# Editing an antibody Fv against a DUF7673 protein

The target was a DUF7673 domain-containing protein from Pseudomonadaceae.

Target sequence: MGRSISATLAKALAYQLQRPAIVIAGEQALHRLIPVALRDSGQSRVIGRLLLNLYDGSAYPFDLTELRLLDLELFEDSLRVLMLDYSPEVNVHERVPNGTAIWQRLIALWAPAAVTK

Starting Fv, numbered sequentially along each chain: VH: EVKLVESGGGLVKPGGSLKLSCAASGFTFSDYLMSWVRQSPEKRLEWVAEVWVIESKKYYPDTVTGRFTISRDNAKNILYLEMSSLRSEDTAMYYCTRDIDSDDSDRAFAYWGQGTLVTVSA VL: DILLTQSPASLSASVGETVTITCRASENVLKELAWYQQKQGKSPQLLVYNADNLFEGVPSRFSGSGSDTQFSLKINTLQPEDFGTYYCQHGLILPYTFGGGTKLEIK

Predicted complex (target, then binder):
Amino acid sequence: MGRSISATLAKALAYQLQRPAIVIAGEQALHRLIPVALRDSGQSRVIGRLLLNLYDGSAYPFDLTELRLLDLELFEDSLRVLMLDYSPEVNVHERVPNGTAIWQRLIALWAPAAVTK
Amino acid sequence: EVKLVESGGGLVKPGGSLKLSCAASGFTFSDYLMSWVRQSPEKRLEWVAEVWVIESKKYYPDTVTGRFTISRDNAKNILYLEMSSLRSEDTAMYYCTRDIDSDDSDRAFAYWGQGTLVTVSA
Amino acid sequence: DILLTQSPASLSASVGETVTITCRASENVLKELAWYQQKQGKSPQLLVYNADNLFEGVPSRFSGSGSDTQFSLKINTLQPEDFGTYYCQHGLILPYTFGGGTKLEIK
């Protein structure tokens, strides 16, 4: 209540002007991250689990400190996807062609084993 | 120099079994995803097995699931393909392949051996 | 399964010509497409991966392009050693599949 409304509105308007560029960069980053997540490495596991978390956070929790294991370029792409997903217009898998099949594969690869109890 | 040498092919009757081997050299074998790809007499290429580094996960297409088993011996640098319940449509040249790099930035069948021929015929 | 359809099935061209081979995927494979060359009696050899990255040792007269469902391999200034069969292959999701091949004959 004691802060400037015009400064808050200006920041919100600036974000809305930036949003189209954030979407483009985030979707391009997502297209780069998906093939890596489908591969056989420790970084693939981190990216795959991040993408599962964005898909369904309650089913697939993610340890943010695992991002420290990523090469810088993969970490930067992960940040671009997080910026994209801050105010998502659609679910993350809907931003990628063939996304349903891709996320079914990511679940098979990287989802935690089911708990029997 | 990456080198892959397949062996163990031969003539077998339908319903029979074979075990293929691939001797690998020129790279750190345990760091790479390895695969088997076959080529039919009609020259069609088909991926038939892969084995991952992490957790030694193994994957197959439906055409061979339940009949083929890929395995690796990292101490000896040998990749294996055990084939059972062989059918005439399994007749092919079988190639051992290695992935493009160990750090997974890209994926392709980058290196191929000369192949070993499997003929399934009554 | 993702079906890869190559065209043409075969073609003939003269040394020095530029040729283009195409590969169409039945589903979107992003940029997860590779090209291989197979000379008669030899195993396949990787040319291009990730749609447009040239594999080590491959001459720069080869180039790949495309994304999603439409891909091309271009061979500039065709050489006698370029004859053989060319295959595309996708690696996005299992099973990985190959195209039916394009046989390139040198006149």

All structures and binding changes here were predicted by computation, and none was confirmed by measurement.

## Design 1: heavy-chain Asp104 to Tyr

With heavy-chain Asp104 to Tyr swapped in, the binder was predicted to bind much like the reference, the best design so far and at this point the starting Fv. In CDR-H3, Asp104 had only grazed the target's Val36, Arg39, Ser41, Gln43 and Ser44. The pose shifted, leaving the tyrosine brushing target Asn98 and light-chain Leu30 resting on target Ala101 and Ile102. The rearrangement brought no clear gain, and the edit was dropped.

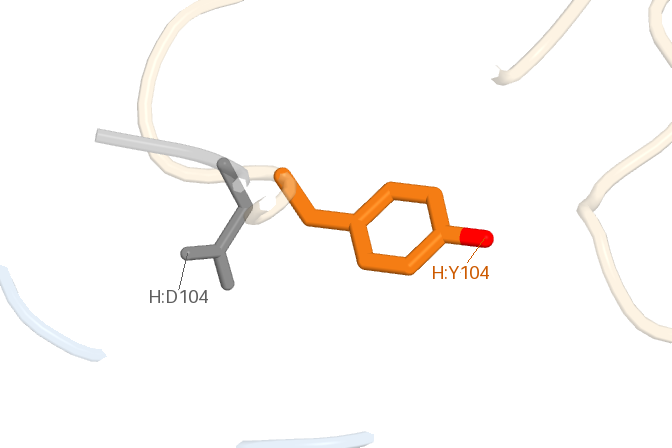
Heavy-chain Asp104 to Tyr, with the old binder laid onto the new pose, the old side chain gray and the new one orange; target residues, blue in close-ups, are too distant to appear. These views use one predicted model apiece and draw its polar contacts as dashes; the description keeps to bonds found in a majority of the models.

## Design 2: heavy-chain Asp104 to Val

Versus the reference, heavy-chain Asp104 to Val was predicted to bind about equally well. Valine reduced the aspartate's glancing contacts to a light touch on target Gln43, suggesting that the acid contributed little at this stage. Asp104 stayed.

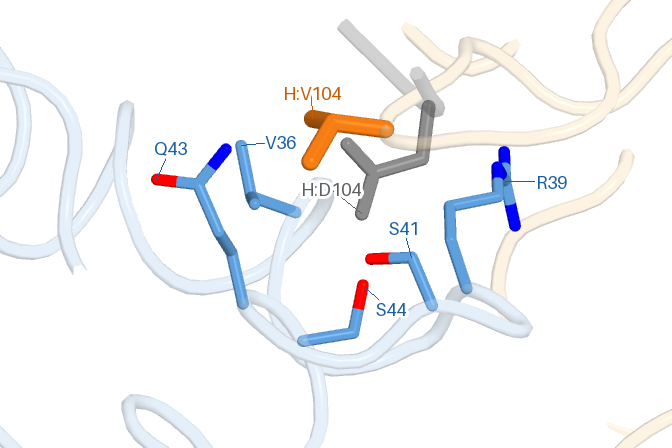
Heavy-chain Asp104 to Val, with target Val36, Arg39, Ser41, Gln43 and Ser44.

## Design 3: heavy-chain Trp52 to Tyr

Heavy-chain Trp52 to Tyr weakened predicted binding. This CDR-H2 tryptophan had nestled against the target's Arg39, Asp40, Leu109 and Trp110, bridging a loop and a helix. The variant could not be placed reliably, but tyrosine's smaller ring may have been unable to cover both surfaces. Trp52 was retained.

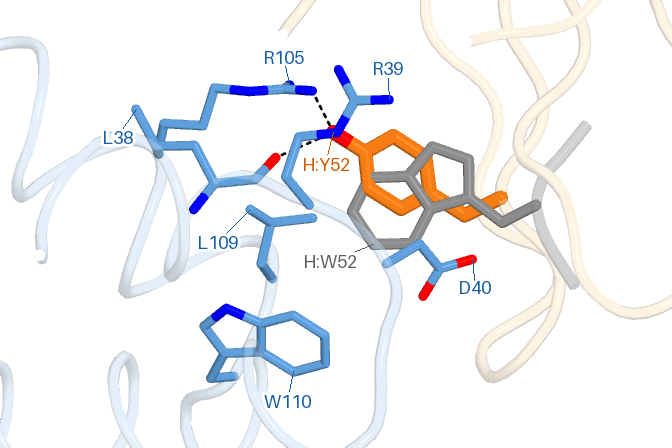
Heavy-chain Trp52 to Tyr, with target residues including Arg39, Asp40, Leu109 and Trp110.

## Design 4: heavy-chain Tyr59 to Asn

Once heavy-chain Tyr59 to Asn was made, binding was expected to be comparable. The CDR-H2 tyrosine had leaned on target Arg105, whereas asparagine hydrogen-bonded to it, and heavy-chain Leu33 gained contact with target Asp40. The new interactions may simply have offset the lost packing. The reference did not change.

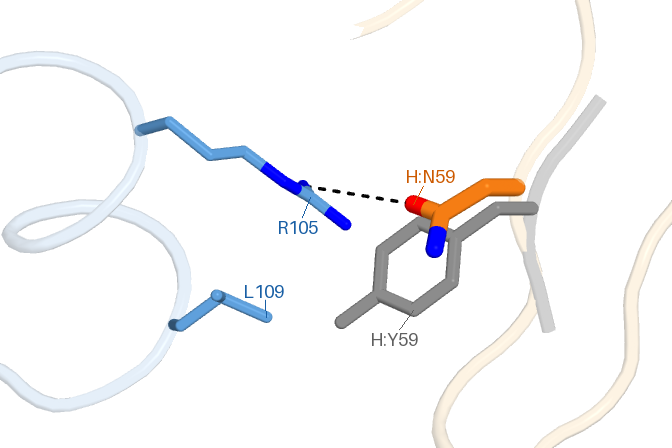
Heavy-chain Tyr59 to Asn, with target Arg105 and Leu109.

## Design 5: heavy-chain Ile54 to Arg

Here's what heavy-chain Ile54 to Arg did: it raised predicted affinity. The isoleucine, in CDR-H2, had hardly reached target Asp40. Arginine lay against target Asp40 and Ser41, with hydrogen bonds to Asp40 involving each residue's backbone. Next door, heavy-chain Glu55 gained a salt bridge to target Arg45.

A long, positive side chain probably suited this polar stretch of loop, with its acidic residue, better than a branched hydrocarbon did. This design became the reference.

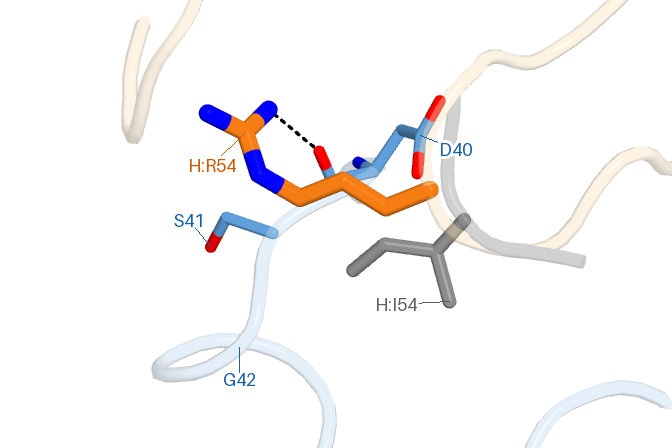
Heavy-chain Ile54 to Arg, with target Asp40, Ser41 and Gly42.

## Design 6: light-chain Leu94 to Ser

Swapping in light-chain Leu94 to Ser left predicted binding close to the reference. The CDR-L3 leucine had rested on target Arg105, which serine only skimmed. Light-chain Ile93 picked up contacts with target Leu38 and Arg105, and heavy-chain Ser105 with target Pro35, while heavy-chain Arg54 lost its packing against target Asp40. Gains and losses appeared to balance, and Leu94 stayed.

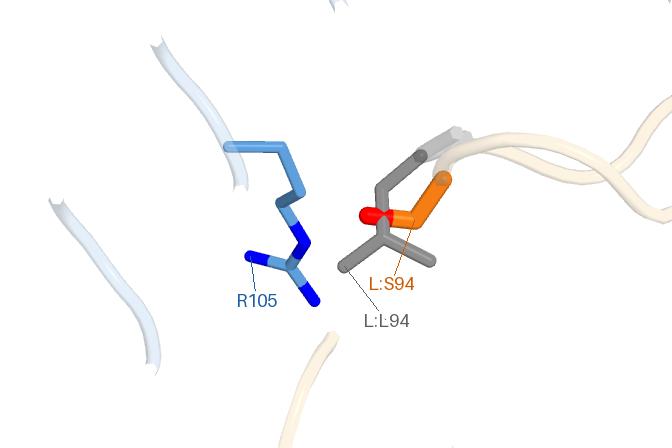
Light-chain Leu94 to Ser, with target Arg105.

## Design 7: light-chain Ile93 to Arg

Compared with the reference, light-chain Ile93 to Arg was predicted to bind far worse. In the reference, this CDR-L3 isoleucine made only faint contact with target Asn98, Ala101 and Arg105. The variant had no dependable pose, though crowding or repulsion from target Arg105 would be plausible causes. The edit was discarded.

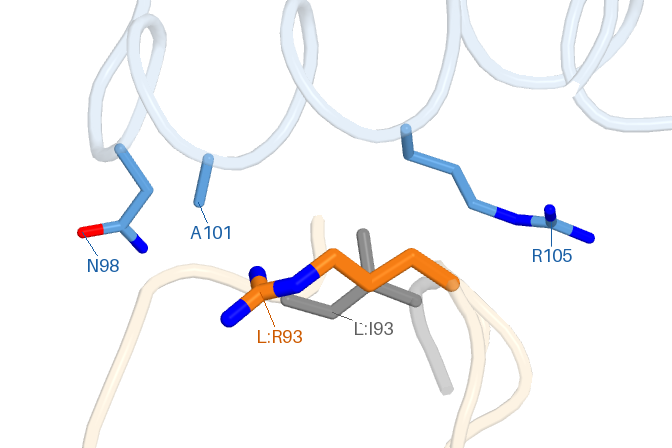
Light-chain Ile93 to Arg, with target Asn98, Ala101 and Arg105.

## Design 8: light-chain Gly91 to Ile

Light-chain Gly91 to Ile left modelled binding essentially unchanged. Neither residue made lasting contact with the target from this CDR-L3 position, so the added bulk apparently had nothing to grip. Gly91 remained.

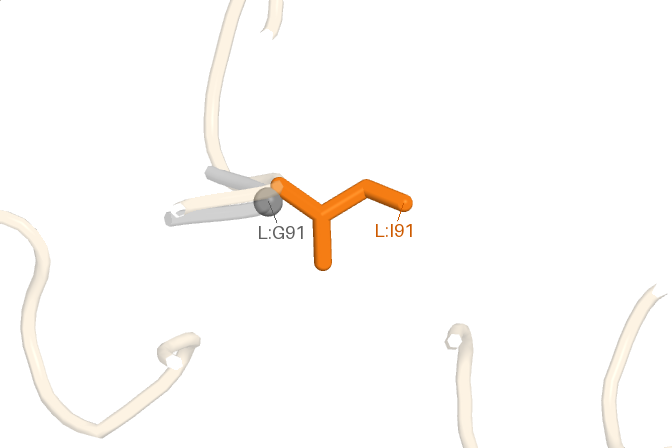
Light-chain Gly91 to Ile, with no target residue near enough to draw.

## Design 9: light-chain Leu30 to His

With light-chain Leu30 to His, binding was expected to be far poorer. The CDR-L1 leucine had sat against His31 and Ile34 on a target helix, and the variant gave no trustworthy pose. Histidine is more polar and may have been a poor substitute in that nonpolar contact. The edit was not kept.

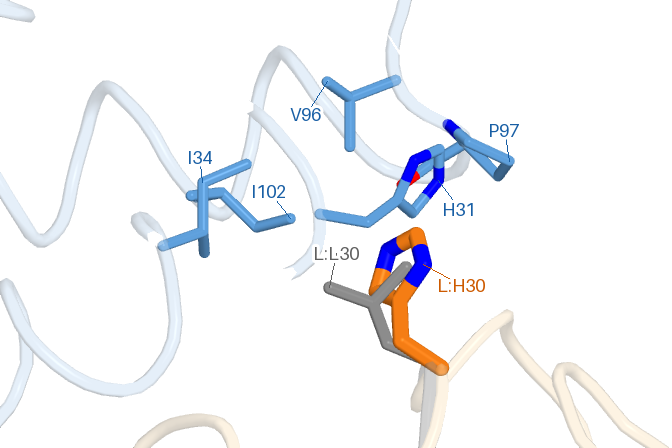
Light-chain Leu30 to His, laid onto the earlier design's pose, with target His31, Ile34, Val96, Pro97 and Ile102.

## Design 10: light-chain Leu30 to Tyr

Here's what light-chain Leu30 to Tyr did: it greatly raised predicted affinity. Tyrosine preserved leucine's contacts with target His31 and Ile34, reached target Ile102 and hydrogen-bonded to the backbone of target Pro97. Elsewhere, heavy-chain Arg54 gained a salt bridge to target Asp40 and light-chain Ile93 settled against target Arg105, while light-chain Leu92 lost its packing with target Ile102.

A ring tipped with a hydroxyl seemed well matched to a site offering both nonpolar surface and an accessible backbone. This became the reference, carrying heavy-chain Arg54 and light-chain Tyr30.

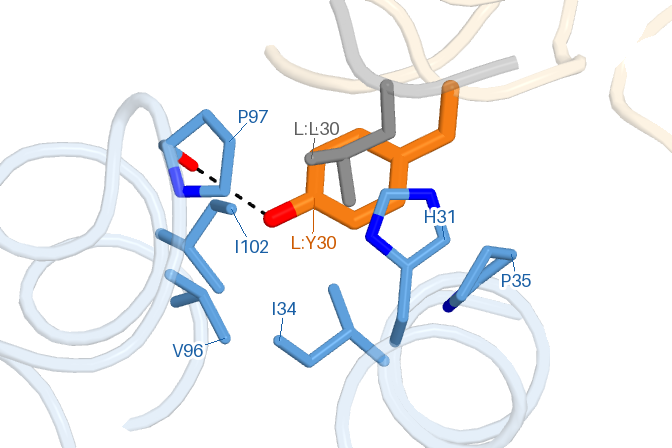
Light-chain Leu30 to Tyr, with target residues including His31, Ile34, Pro97 and Ile102.

## Design 11: heavy-chain Asp104 to Tyr

Swapping heavy-chain Asp104 to Tyr into this reference gave a weaker predicted binder. Aspartate had merely brushed target Arg39, whereas tyrosine pressed against it and hydrogen-bonded to target Gln43 and Asp71. Those added contacts did not explain the decline. The edit was dropped.

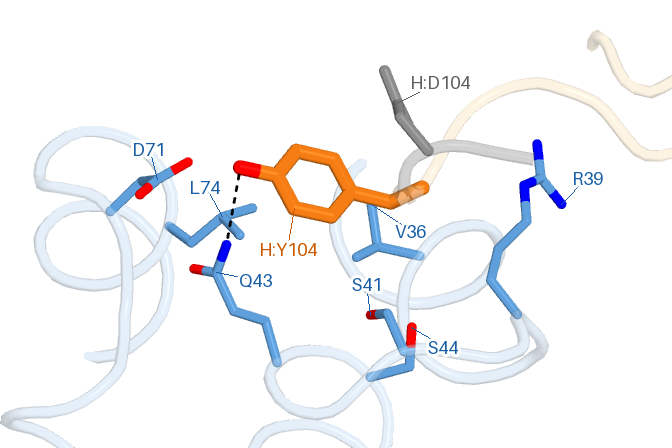
Heavy-chain Asp104 to Tyr, with target residues including Arg39, Gln43 and Asp71.

## Design 12: light-chain Tyr30 to Trp

Versus the reference, light-chain Tyr30 to Trp was predicted to bind worse. Tryptophan kept tyrosine's contacts, including the hydrogen bond, and added packing with target Pro35, Val96 and Pro97. Light-chain Ile93 gained contact with target Ala101, while light-chain Leu92 lost its hold on target Leu38. The larger ring may have disturbed the neighbouring fit, although the contacts gave no clear answer. Tyr30 stayed.

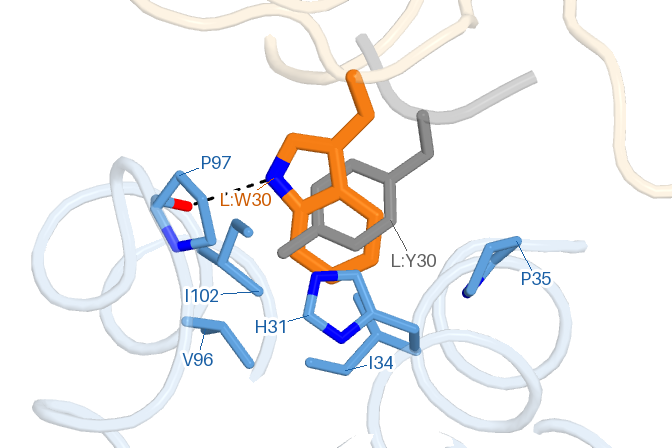
Light-chain Tyr30 to Trp, with target His31, Ile34, Pro35, Val96, Pro97 and Ile102.

## Design 13: light-chain Tyr30 to Ile

Light-chain Tyr30 to Ile sharply weakened computed binding. Isoleucine still met target His31 and Ile34, but lost target Ile102 and the hydrogen bond to target Pro97. Light-chain Ile93 also stopped packing against target Arg105. Shorter and lacking a hydroxyl, isoleucine probably could not span the site, and it was not adopted.

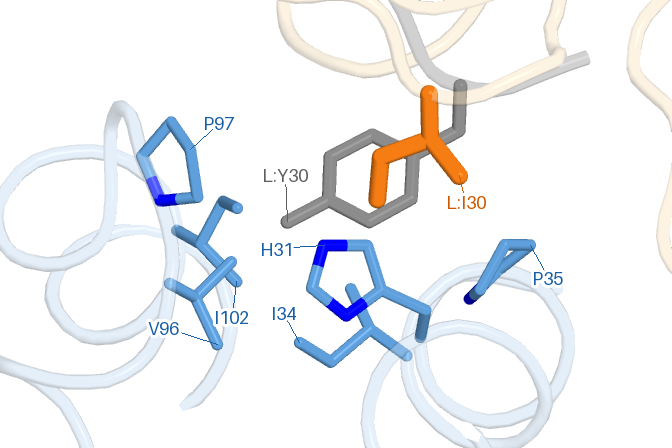
Light-chain Tyr30 to Ile, with target residues including His31, Ile34, Pro97 and Ile102.

## Design 14: heavy-chain Val53 to Ile

After heavy-chain Val53 to Ile, binding was expected to be poorer. Both residues hydrogen-bonded to target Asp40 through the CDR-H2 backbone, but neighbouring heavy-chain Arg54 lost its packing against that aspartate. The extra carbon may have nudged a closely fitted loop. Val53 was retained.

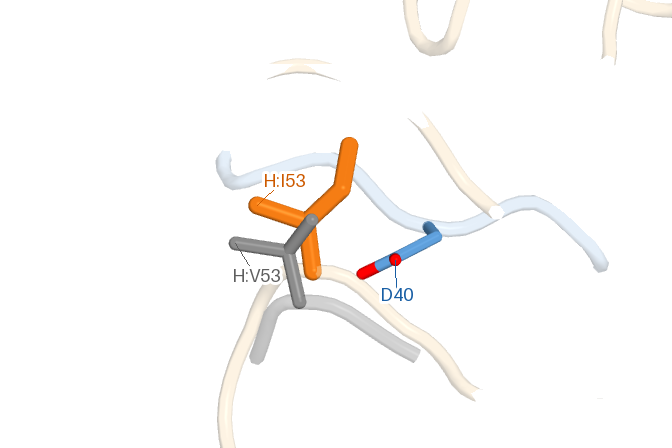
Heavy-chain Val53 to Ile, with target Asp40.

## Design 15: heavy-chain Glu55 to Phe

Here's what heavy-chain Glu55 to Phe did: it raised predicted affinity. Despite its earlier salt bridge, this CDR-H2 glutamate had no persistent target contact in the current reference. Phenylalanine tucked against target Ser41, Gly42, Arg45 and Trp110, and its backbone hydrogen-bonded to target Asp40. Heavy-chain Lys57 gained packing with target Leu109 and Trp110, although heavy-chain Arg54 lost its salt bridge to target Asp40.

Covering this surface with an aromatic ring apparently outweighed the lost charge pair. The edit joined heavy-chain Arg54 and light-chain Tyr30 in the new reference.

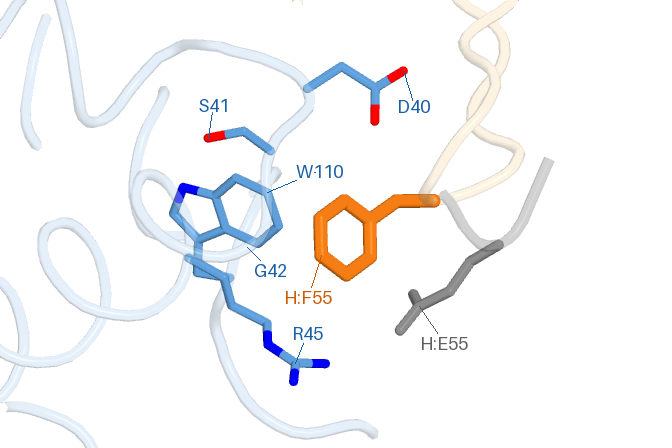
Heavy-chain Glu55 to Phe, with target Asp40, Ser41, Gly42, Arg45 and Trp110.

## Design 16: heavy-chain Asp104 to Tyr

With heavy-chain Asp104 to Tyr swapped into the updated reference, predicted binding ended up weaker. Aspartate now lay against target Arg39 and Asp40 and hydrogen-bonded to the latter's backbone. Tyrosine kept only the packing with target Asp40, while light-chain Glu27 gained packing with target Asn98. The lost contacts may have mattered here, though they could not account for the decline in design 11. Asp104 stayed.

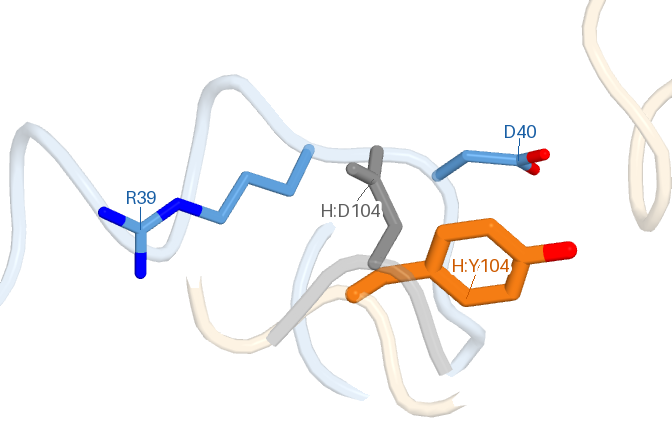
Heavy-chain Asp104 to Tyr, with target Arg39 and Asp40.

## Design 17: heavy-chain Tyr59 to Phe

Against the reference, heavy-chain Tyr59 to Phe was predicted to bind about equally well. Both rings rested on target Arg105 and Leu109, suggesting that the hydroxyl added little. The reference was unchanged.

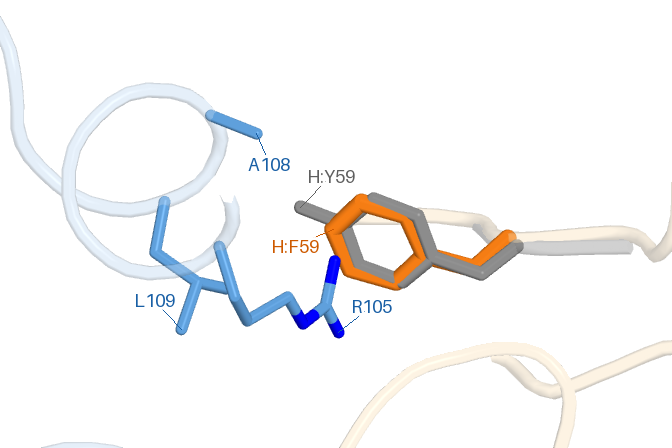
Heavy-chain Tyr59 to Phe, with target Arg105, Ala108 and Leu109.

## The resulting Fv

The best overall was design 15, combining heavy-chain Ile54 to Arg, heavy-chain Glu55 to Phe and light-chain Leu30 to Tyr. It was predicted to bind far better than the start, with a confidently modelled interface.

Final sequence: VH: EVKLVESGGGLVKPGGSLKLSCAASGFTFSDYLMSWVRQSPEKRLEWVAEVWVRFSKKYYPDTVTGRFTISRDNAKNILYLEMSSLRSEDTAMYYCTRDIDSDDSDRAFAYWGQGTLVTVSA VL: DILLTQSPASLSASVGETVTITCRASENVYKELAWYQQKQGKSPQLLVYNADNLFEGVPSRFSGSGSDTQFSLKINTLQPEDFGTYYCQHGLILPYTFGGGTKLEIK

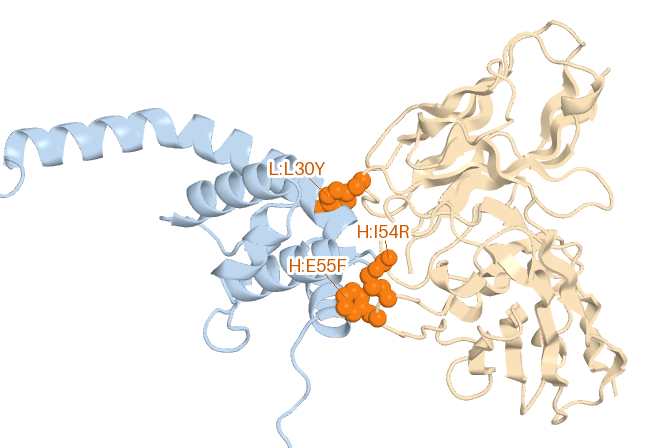
The final complex, with the target pale blue, the binder pale orange and the side chains that differ from the start as orange spheres.

## What this target wants from a binder

The predictions favored a CDR-H2 fitted closely around the target's Asp40 loop and reaching its Leu109 and Trp110. On the heavy chain, that meant a broad ring at Trp52, a compact Val53, a long, positive Arg54 and an aromatic Phe55, with the backbone of the last three hydrogen-bonding to target Asp40. Heavy-chain Lys57 and Asp104 added supporting contacts.

On the light chain, they favored Tyr30, which linked target His31, Ile34 and Ile102 with the backbone of target Pro97. Leucine, histidine, isoleucine and tryptophan all did less well. In the final model, nonpolar light-chain Leu92 and Ile93 covered target Leu38, Ile102 and Arg105, while light-chain Glu27, Asn28 and Glu32 supplied polar contacts whose importance went untested.

Heavy-chain position 59 and light-chain positions 91 and 94 tolerated the edits tried without benefiting. The predictions argued against shrinking heavy-chain Trp52, enlarging heavy-chain Val53, putting arginine at light-chain position 93 or, once the interface had improved, putting tyrosine at heavy-chain position 104.